Side-chain replacements in a minibinder against a Legionella DUF4286 family protein

Target, a DUF4286 family protein from Legionella: MINQDNIIYEVNVCTHADIADEYYSWLREHTQQMLSFSGFKEVSILKEIKSDVKNLHYFTVHYYVESLHALEQYLSQHAEYMRAQALEKFSGQFTVSRRVFAVVYENRQ

Starting minibinder: MRAEQAERLRRELRAALPRARAALEELRRESGGRLTRQDEIEALNRRIFKAYAELRDRAKAAGNEEAVKALDEEIRRLMREVRRQ

Predicted structure:
Amino acid sequence: MINQDNIIYEVNVCTHADIADEYYSWLREHTQQMLSFSGFKEVSILKEIKSDVKNLHYFTVHYYVESLHALEQYLSQHAEYMRAQALEKFSGQFTVSRRVFAVVYENRQ
Amino acid sequence: MRAEQAERLRRELRAALPRARAALEELRRESGGRLTRQDEIEALNRRIFKAYAELRDRAKAAGNEEAVKALDEEIRRLMREVRRQ
Repeated sequence: MINQDNIIYEVNVCTHADIADEYYSWLREHTQQMLSFSGFKEVSILKEIKSDVKNLHYFTVHYYVESLHALEQYLSQHAEYMRAQALEKFSGQFTVSRRVFAVVYENRQ
Repeated sequence: MRAEQAERLRRELRAALPRARAALEELRRESGGRLTRQDEIEALNRRIFKAYAELRDRAKAAGNEEAVKALDEEIRRLMREVRRQ
């Protein structure tokens, strides 16, 4: 089943503990900017519950995007500029990996 | 000596990049070459950042601020290198 609506754009971030608080404060502002793009509906910032793996902090951002097309427009038109913001401020202090999911079932009570 | 440790740790971190590239090449063969350029950059960065964090912890435990600064500079340099190539 290929669902091109109800997309989650996942951004996984690892930072050194020394800058995790500053990074999170920046991330709150950054994710608000991301919601201004067409089709970006909601955002959740998740922090791993387990104790960190020594000195490393892990954040996951889930953007709820209305369609794969909207995400593709963001990636082609804006992603390079938005990604440059993190590099400008935190160069060498974080890593990132990204995945895209289609929501195939959801039941919230 | 603090300067000698800083140089050894910096060299050790620099060596993590060719090891990360070798690991990426193996992954590329297993996946049939389906990784994007961005996927490759991110995979390399994750491997060298893990090495950096471990070396930095050793420098901090030894109280060697010169080594910490050298490692902080070197990881920035390596990540720029990964992005360029």

All structures and binding outcomes described here were predicted by computation, and none came from an assay.

Design 1. The predicted outcome of p.Tyr52Ser for engagement of the target was an improvement. On binder helix 2, Tyr52 had only grazed target Gly92, and serine lightly touched both Gly92 and target His16. Shedding a bulky ring may have eased the fit, but the contacts did not explain the gain, since binder Glu42, Ala53 and Asp57 all lost packing. This became the template, the best design so far and the basis for further replacements.

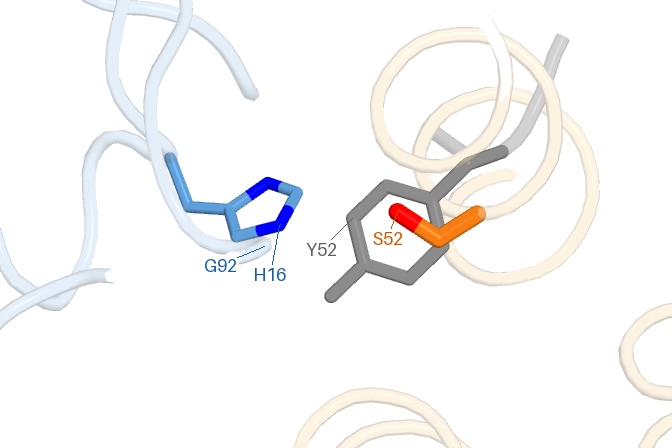
Replacement p.Tyr52Ser near target His16 and Gly92, with the old side chain gray, the new one orange and target residues blue. Dashes in these pictures mark polar contacts in a single prediction; the description keeps to bonds found in a majority of the models.

Design 2. With p.Arg56Tyr + p.Asp57Tyr + p.Ile75Leu, binding was expected to be far poorer than the template's. Binder Arg56 had packed against target His16 and formed a salt bridge with target Asp18, while binder Asp57 had hydrogen-bonded to target Asn55 and binder Ile75 had rested on target Gly92. The variant could not be placed reliably. Tyrosine cannot supply arginine's positive charge, which suggested one possible cause among the three replacements.

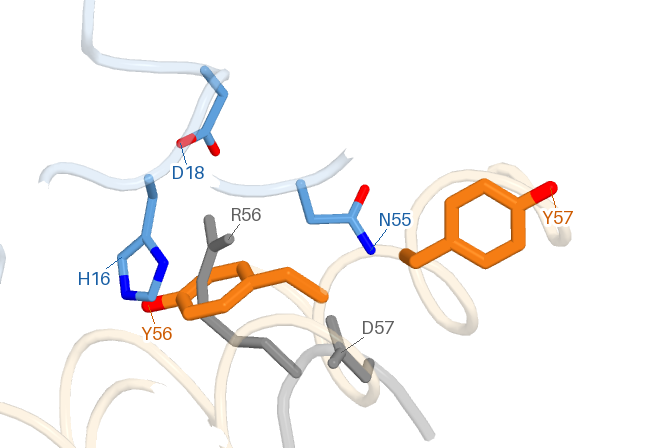
Replacements p.Arg56Tyr + p.Asp57Tyr beside target His16, Asp18 and Asn55.

Design 3. The binder carried p.Asn45Gln + p.Ser52Pro + p.Asp57Leu, and predicted affinity decreased sharply relative to the template. No dependable binding arrangement emerged. Binder Asn45 had hydrogen-bonded to the target backbone at Gly92 and Phe94, a geometry that a longer amide might miss. Proline could also have distorted helix 2, and leucine could not reproduce the hydrogen bond to target Asn55.

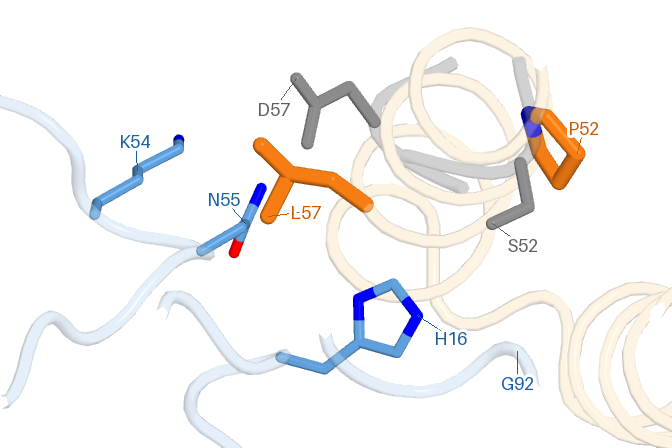
Replacements p.Ser52Pro + p.Asp57Leu with target His16, Lys54, Asn55 and Gly92.

Design 4. The computed effect of p.Phe49Met on binding, judged against the template, was a large reduction. From helix 2, binder Phe49 had covered a target patch formed by Cys14, Thr15, His16, Leu56, Gln93, Phe94 and Thr95. Methionine lost Gln93 and Phe94 from that patch, and the binder shifted: its Gln38 reached target Arg98 and Arg99, while its Glu42 lost a salt bridge to Arg98. In this template, a flexible chain apparently held the patch less well than a broad ring.

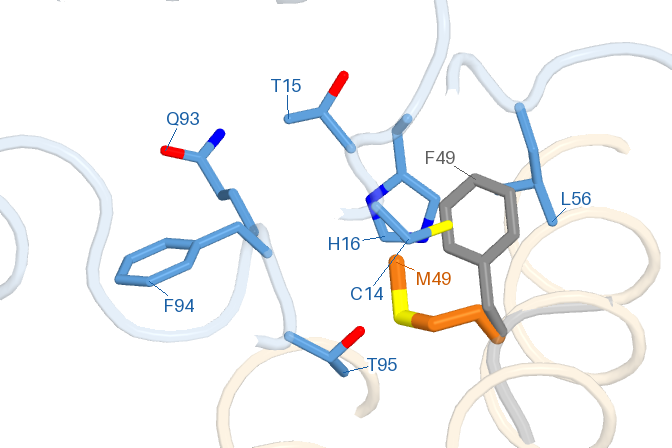
Replacement p.Phe49Met among target Cys14, His16, Leu56, Gln93 and Phe94.

Design 5. Replacement p.Phe49Thr was predicted to destabilize the complex severely. No trustworthy model of the contacts resulted. Threonine is short, partly polar and poorly suited to helices, and it probably could not span the surface from target Cys14 to Phe94 as the ring had.

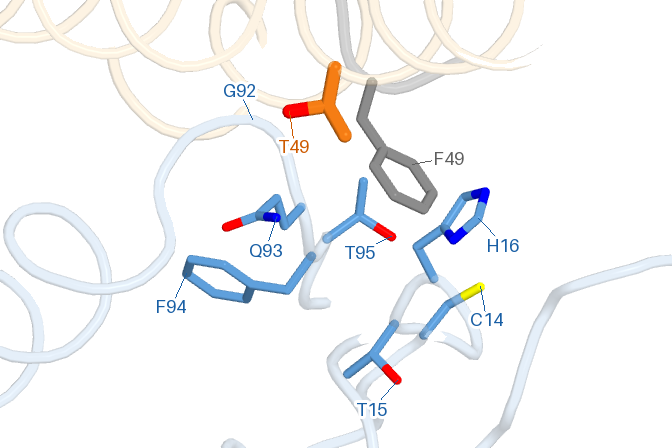
Replacement p.Phe49Thr facing target Cys14 to His16 and Gly92 to Thr95.

Design 6. The modelled outcome of p.Gln38Tyr + p.Ser52Gln + p.Arg56Gln for target engagement was a heavy loss. Binder Gln38, on helix 2, had lain against target Glu80 and Arg83, but the variant's placement was uncertain. Added bulk at binder positions 38 and 52 may have interfered, as may the removal of the charge that had paired with target Asp18.

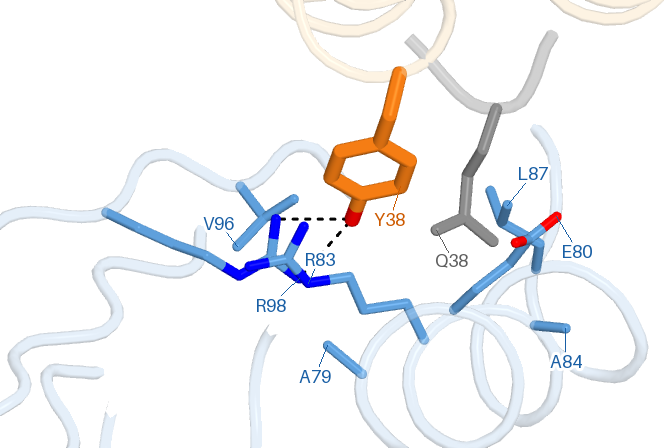
Replacement p.Gln38Tyr near target Glu80, Arg83, Leu87 and Arg98.

Design 7. Once p.Glu42Lys + p.Phe49Met + p.Asp57Ser was made, binding was expected to be poorer. Binder Lys42 gave up the salt bridge with target Arg98 and only brushed target Asn12 and Ser97. Binder Met49 again missed target Gln93 and Phe94, and binder Ser57 lost the hydrogen bond to target Asn55. The binder shifted, bringing its Gln38 to target Arg98 and its Asp39 into a salt bridge with target Arg99, apparently without making up the deficit.

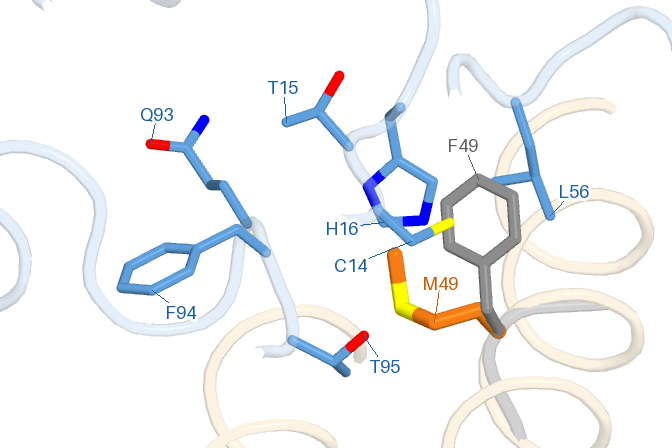
Replacement p.Phe49Met with target Cys14, His16, Leu56, Phe94 and Thr95.

Design 8. With p.Glu42Met + p.Lys60Gln + p.Arg76Glu on the binder, computed affinity decreased relative to the template. Binder Glu42 and Lys60 had formed salt bridges with target Arg98 and Asp18, respectively, and their neutral successors scarcely reached those partners. On helix 3, binder Glu76 gained packing against target Ser91, and binder Met79 against target Gly92. The lost charge pairs plausibly mattered more than this added packing.

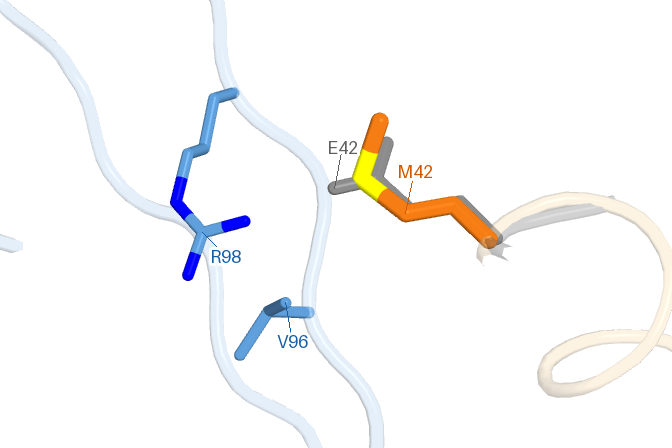
Replacement p.Glu42Met beside target Val96 and Arg98.

Design 9. Judged against the template, the predicted effect of p.Asn45Phe + p.Ser52Tyr + p.Arg76Phe was a steep reduction in binding. The complex could not be modelled with confidence. Binder Arg76 had held no steady contact in this template, so likelier causes were the loss of binder Asn45's hydrogen bonds to the target backbone and the return of tyrosine at position 52.

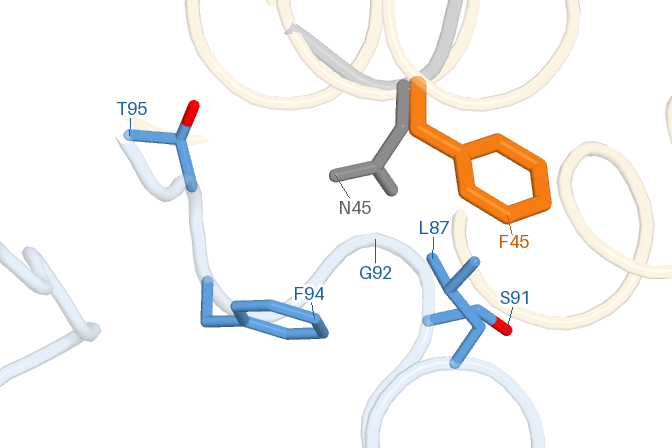
Replacement p.Asn45Phe near target Leu87, Ser91, Gly92 and Phe94.

Design 10. Together, p.Phe49Arg + p.Arg56Lys + p.Ile75Leu greatly destabilized the modelled complex. The new contacts could not be established. Lysine preserved the charge facing target Asp18, and leucine kept a hydrophobic group for target Gly92. Suspicion therefore fell mainly on binder Arg49, whose charge would be costly to bury where the ring had packed, although it was not tested alone.

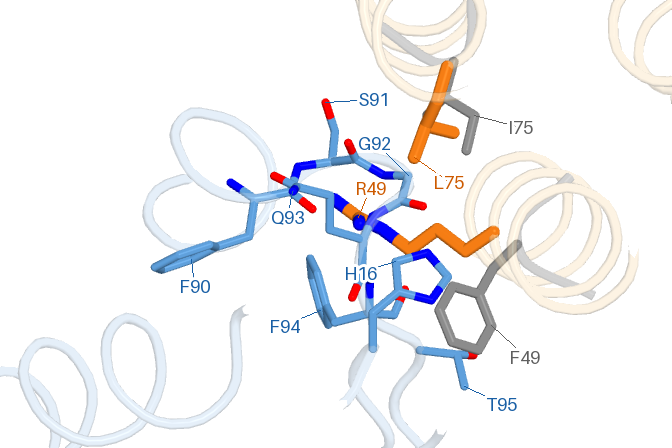
Replacements p.Phe49Arg + p.Ile75Leu with target His16 and Phe90 to Thr95.

Design 11. The predicted outcome of p.Ile41Leu + p.Lys60Pro + p.Arg83Tyr for engagement was a loss. Binder Leu41 skimmed target Leu87 as isoleucine had, and binder Tyr83 traded faint contacts for packing on target Ala84. Binder Pro60 lost the salt bridge to target Asp18 and may have strained helix 2, while binder Ile75 no longer packed against target Gly92. New hydrogen bonds to target His16 and Gln93 came with a possible repulsion between binder Asp72 and target Asp18.

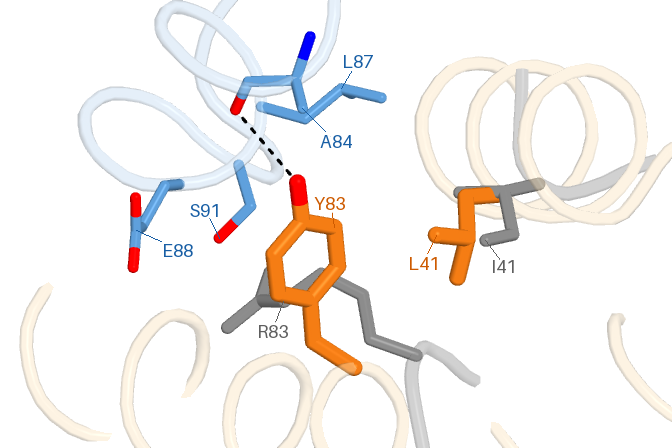
Replacements p.Ile41Leu + p.Arg83Tyr near target Ala84, Leu87, Glu88 and Ser91.

Design 12. With p.Arg46Met, binding to the target was expected to be better. On helix 2, binder Arg46 had grazed target Thr95 and Val96, and methionine grazed only Thr95, so the benefit seemed indirect. Binder Glu42 gained a hydrogen bond to the backbone of target Arg98, and binder Ala53 and Asp57 regained packing on target Leu56 and Asn55, respectively. Removing a charge with no partner on the target may have let the helix settle. This design became the template.

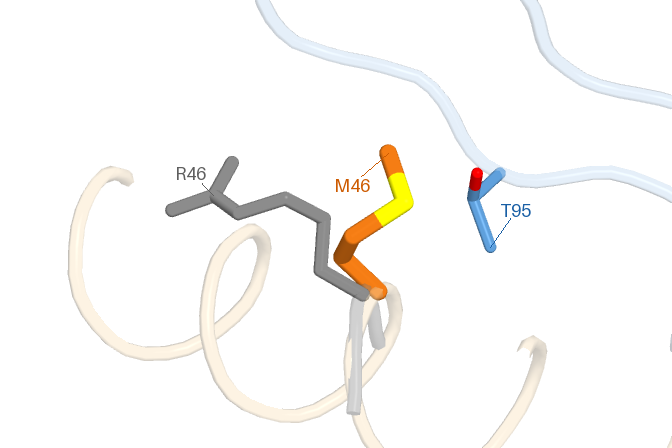
Replacement p.Arg46Met beside target Thr95.

Design 13. For p.Phe49Lys, predicted affinity fell far below that of the new template. No reliable placement was found. Lysine has a long hydrocarbon stem, but its charged tip prefers water and probably suited the patch around target Cys14, Leu56 and Phe94 much less than the ring had.

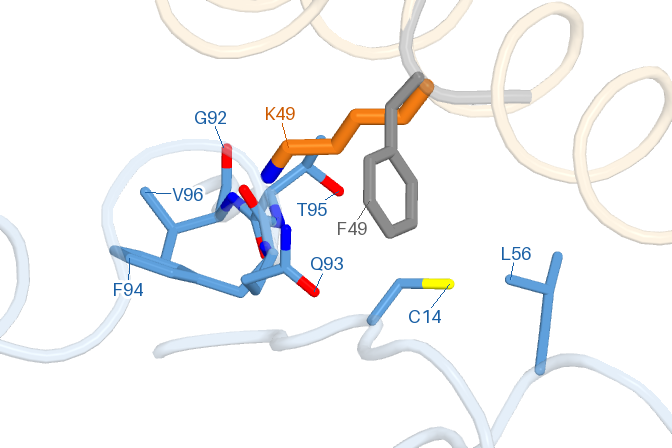
Replacement p.Phe49Lys facing target Cys14, Leu56 and Gly92 to Val96.

Design 14. The computed effect of p.Arg76Ser on binding, judged against the template, was about neutral. Binder Arg76 had packed against target Ser91 in this template, and serine hydrogen-bonded to the same residue instead. One modest contact seemed to substitute for another, and the replacement was not carried forward.

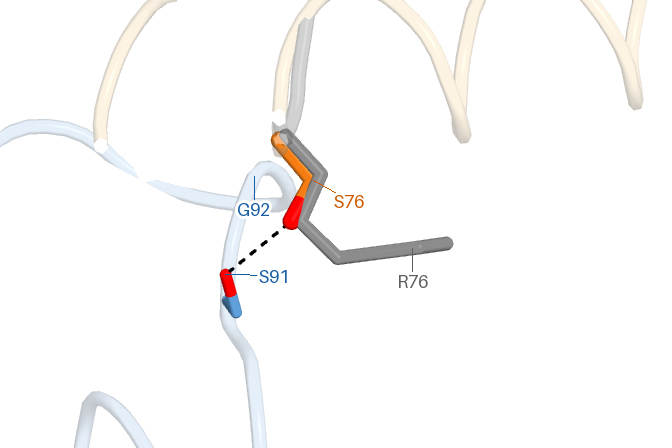
Replacement p.Arg76Ser beside target Ser91 and Gly92.

Design 15. The combination p.Phe49Met + p.Ile75Thr + p.Arg76Phe was predicted to stabilize the complex. This time binder Met49 covered the ring's whole patch, including target Gln93 and Phe94, while binder Thr75 and Phe76 maintained packing on target Gly92 and Ser91. Binder Met46 gained packing on target Cys14 and Thr95, and binder Arg56 a hydrogen bond to target His16, although packing contacts with target Asn55 and Leu87 were lost. The contrast with design 4 suggested that Met49 depended on its neighbors, but no single replacement could be credited. All three entered the template.

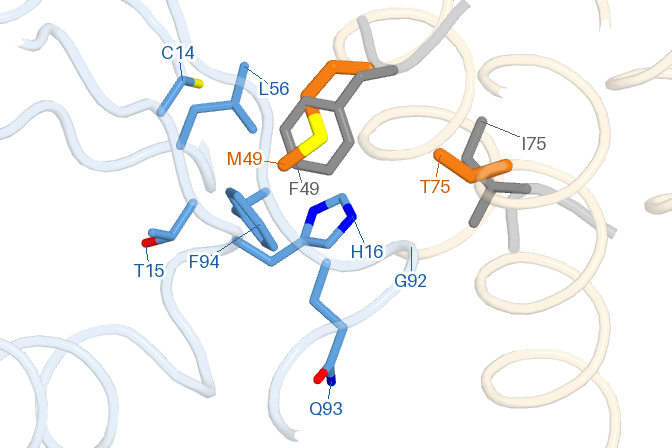
Replacements p.Phe49Met + p.Ile75Thr among target Cys14, His16, Leu56, Gly92 and Phe94.

Design 16. The predicted outcome of p.Thr75Phe for engagement was essentially no change. The ring kept threonine's contact with target Gly92 and added target Thr95, and packing on target Asn55 increased. However, binder Met46 lost its packing on Thr95, and target Gln93 lost both packing from binder Met49 and a hydrogen bond from binder Asp72. Gains and losses appeared to cancel, and the template kept Thr75.

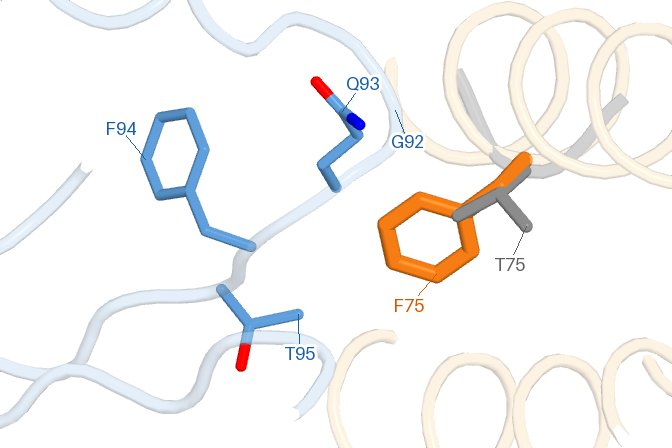
Replacement p.Thr75Phe alongside target Gly92 to Thr95.

Design 17. With p.Met49Asp, binding was expected to be far poorer. Methionine had spanned the patch around target Cys14, Leu56 and Phe94, whereas the variant gave no credible bound structure. Aspartate was probably too short to cover that surface and too strongly hydrated to be buried against it.

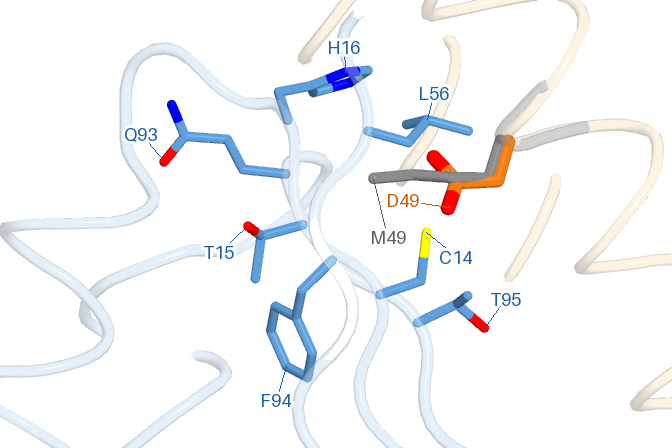
Replacement p.Met49Asp facing target Cys14, His16, Leu56, Phe94 and Thr95.

The best overall was design 15, which carried p.Arg46Met + p.Phe49Met + p.Tyr52Ser + p.Ile75Thr + p.Arg76Phe. It was predicted to bind far better than the starting minibinder, and its interface was modelled with confidence.

Final minibinder: MRAEQAERLRRELRAALPRARAALEELRRESGGRLTRQDEIEALNMRIMKASAELRDRAKAAGNEEAVKALDEETFRLMREVRRQ

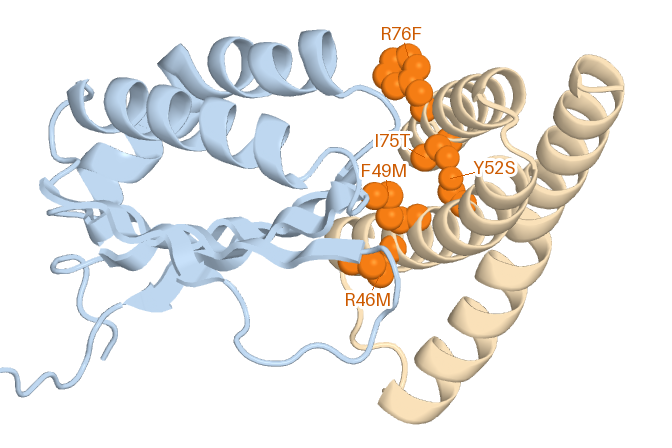
The whole final complex, with the target pale blue, the binder pale orange and side chains that differ from the start as orange spheres.

The predictions favored a large, uncharged, hydrophobic side chain at binder position 49, covering target Cys14 to His16, Leu56 and Gln93 to Thr95. Phenylalanine filled that role, while methionine did so only in the company of binder Met46 and the replacements at 75 and 76. Nearby on helix 2, serine was preferred to tyrosine at 52, and methionine to arginine at 46.

Around this center, the favored designs kept polar partners: binder Arg56 and Lys60 for target Asp18, binder Asp57 for target Asn55, and binder Glu42 for target Arg98. These and binder Asn45 were changed only in combinations, so their individual worth remained uncertain. On helix 3, binder Asp72 hydrogen-bonded to target Gln93, while positions 75 and 76 accepted both small polar and aromatic side chains against target Gly92 and Ser91. The predictions argued most clearly against threonine or a charge at position 49 and, more tentatively, against proline in helix 2 or removal of the flanking charges.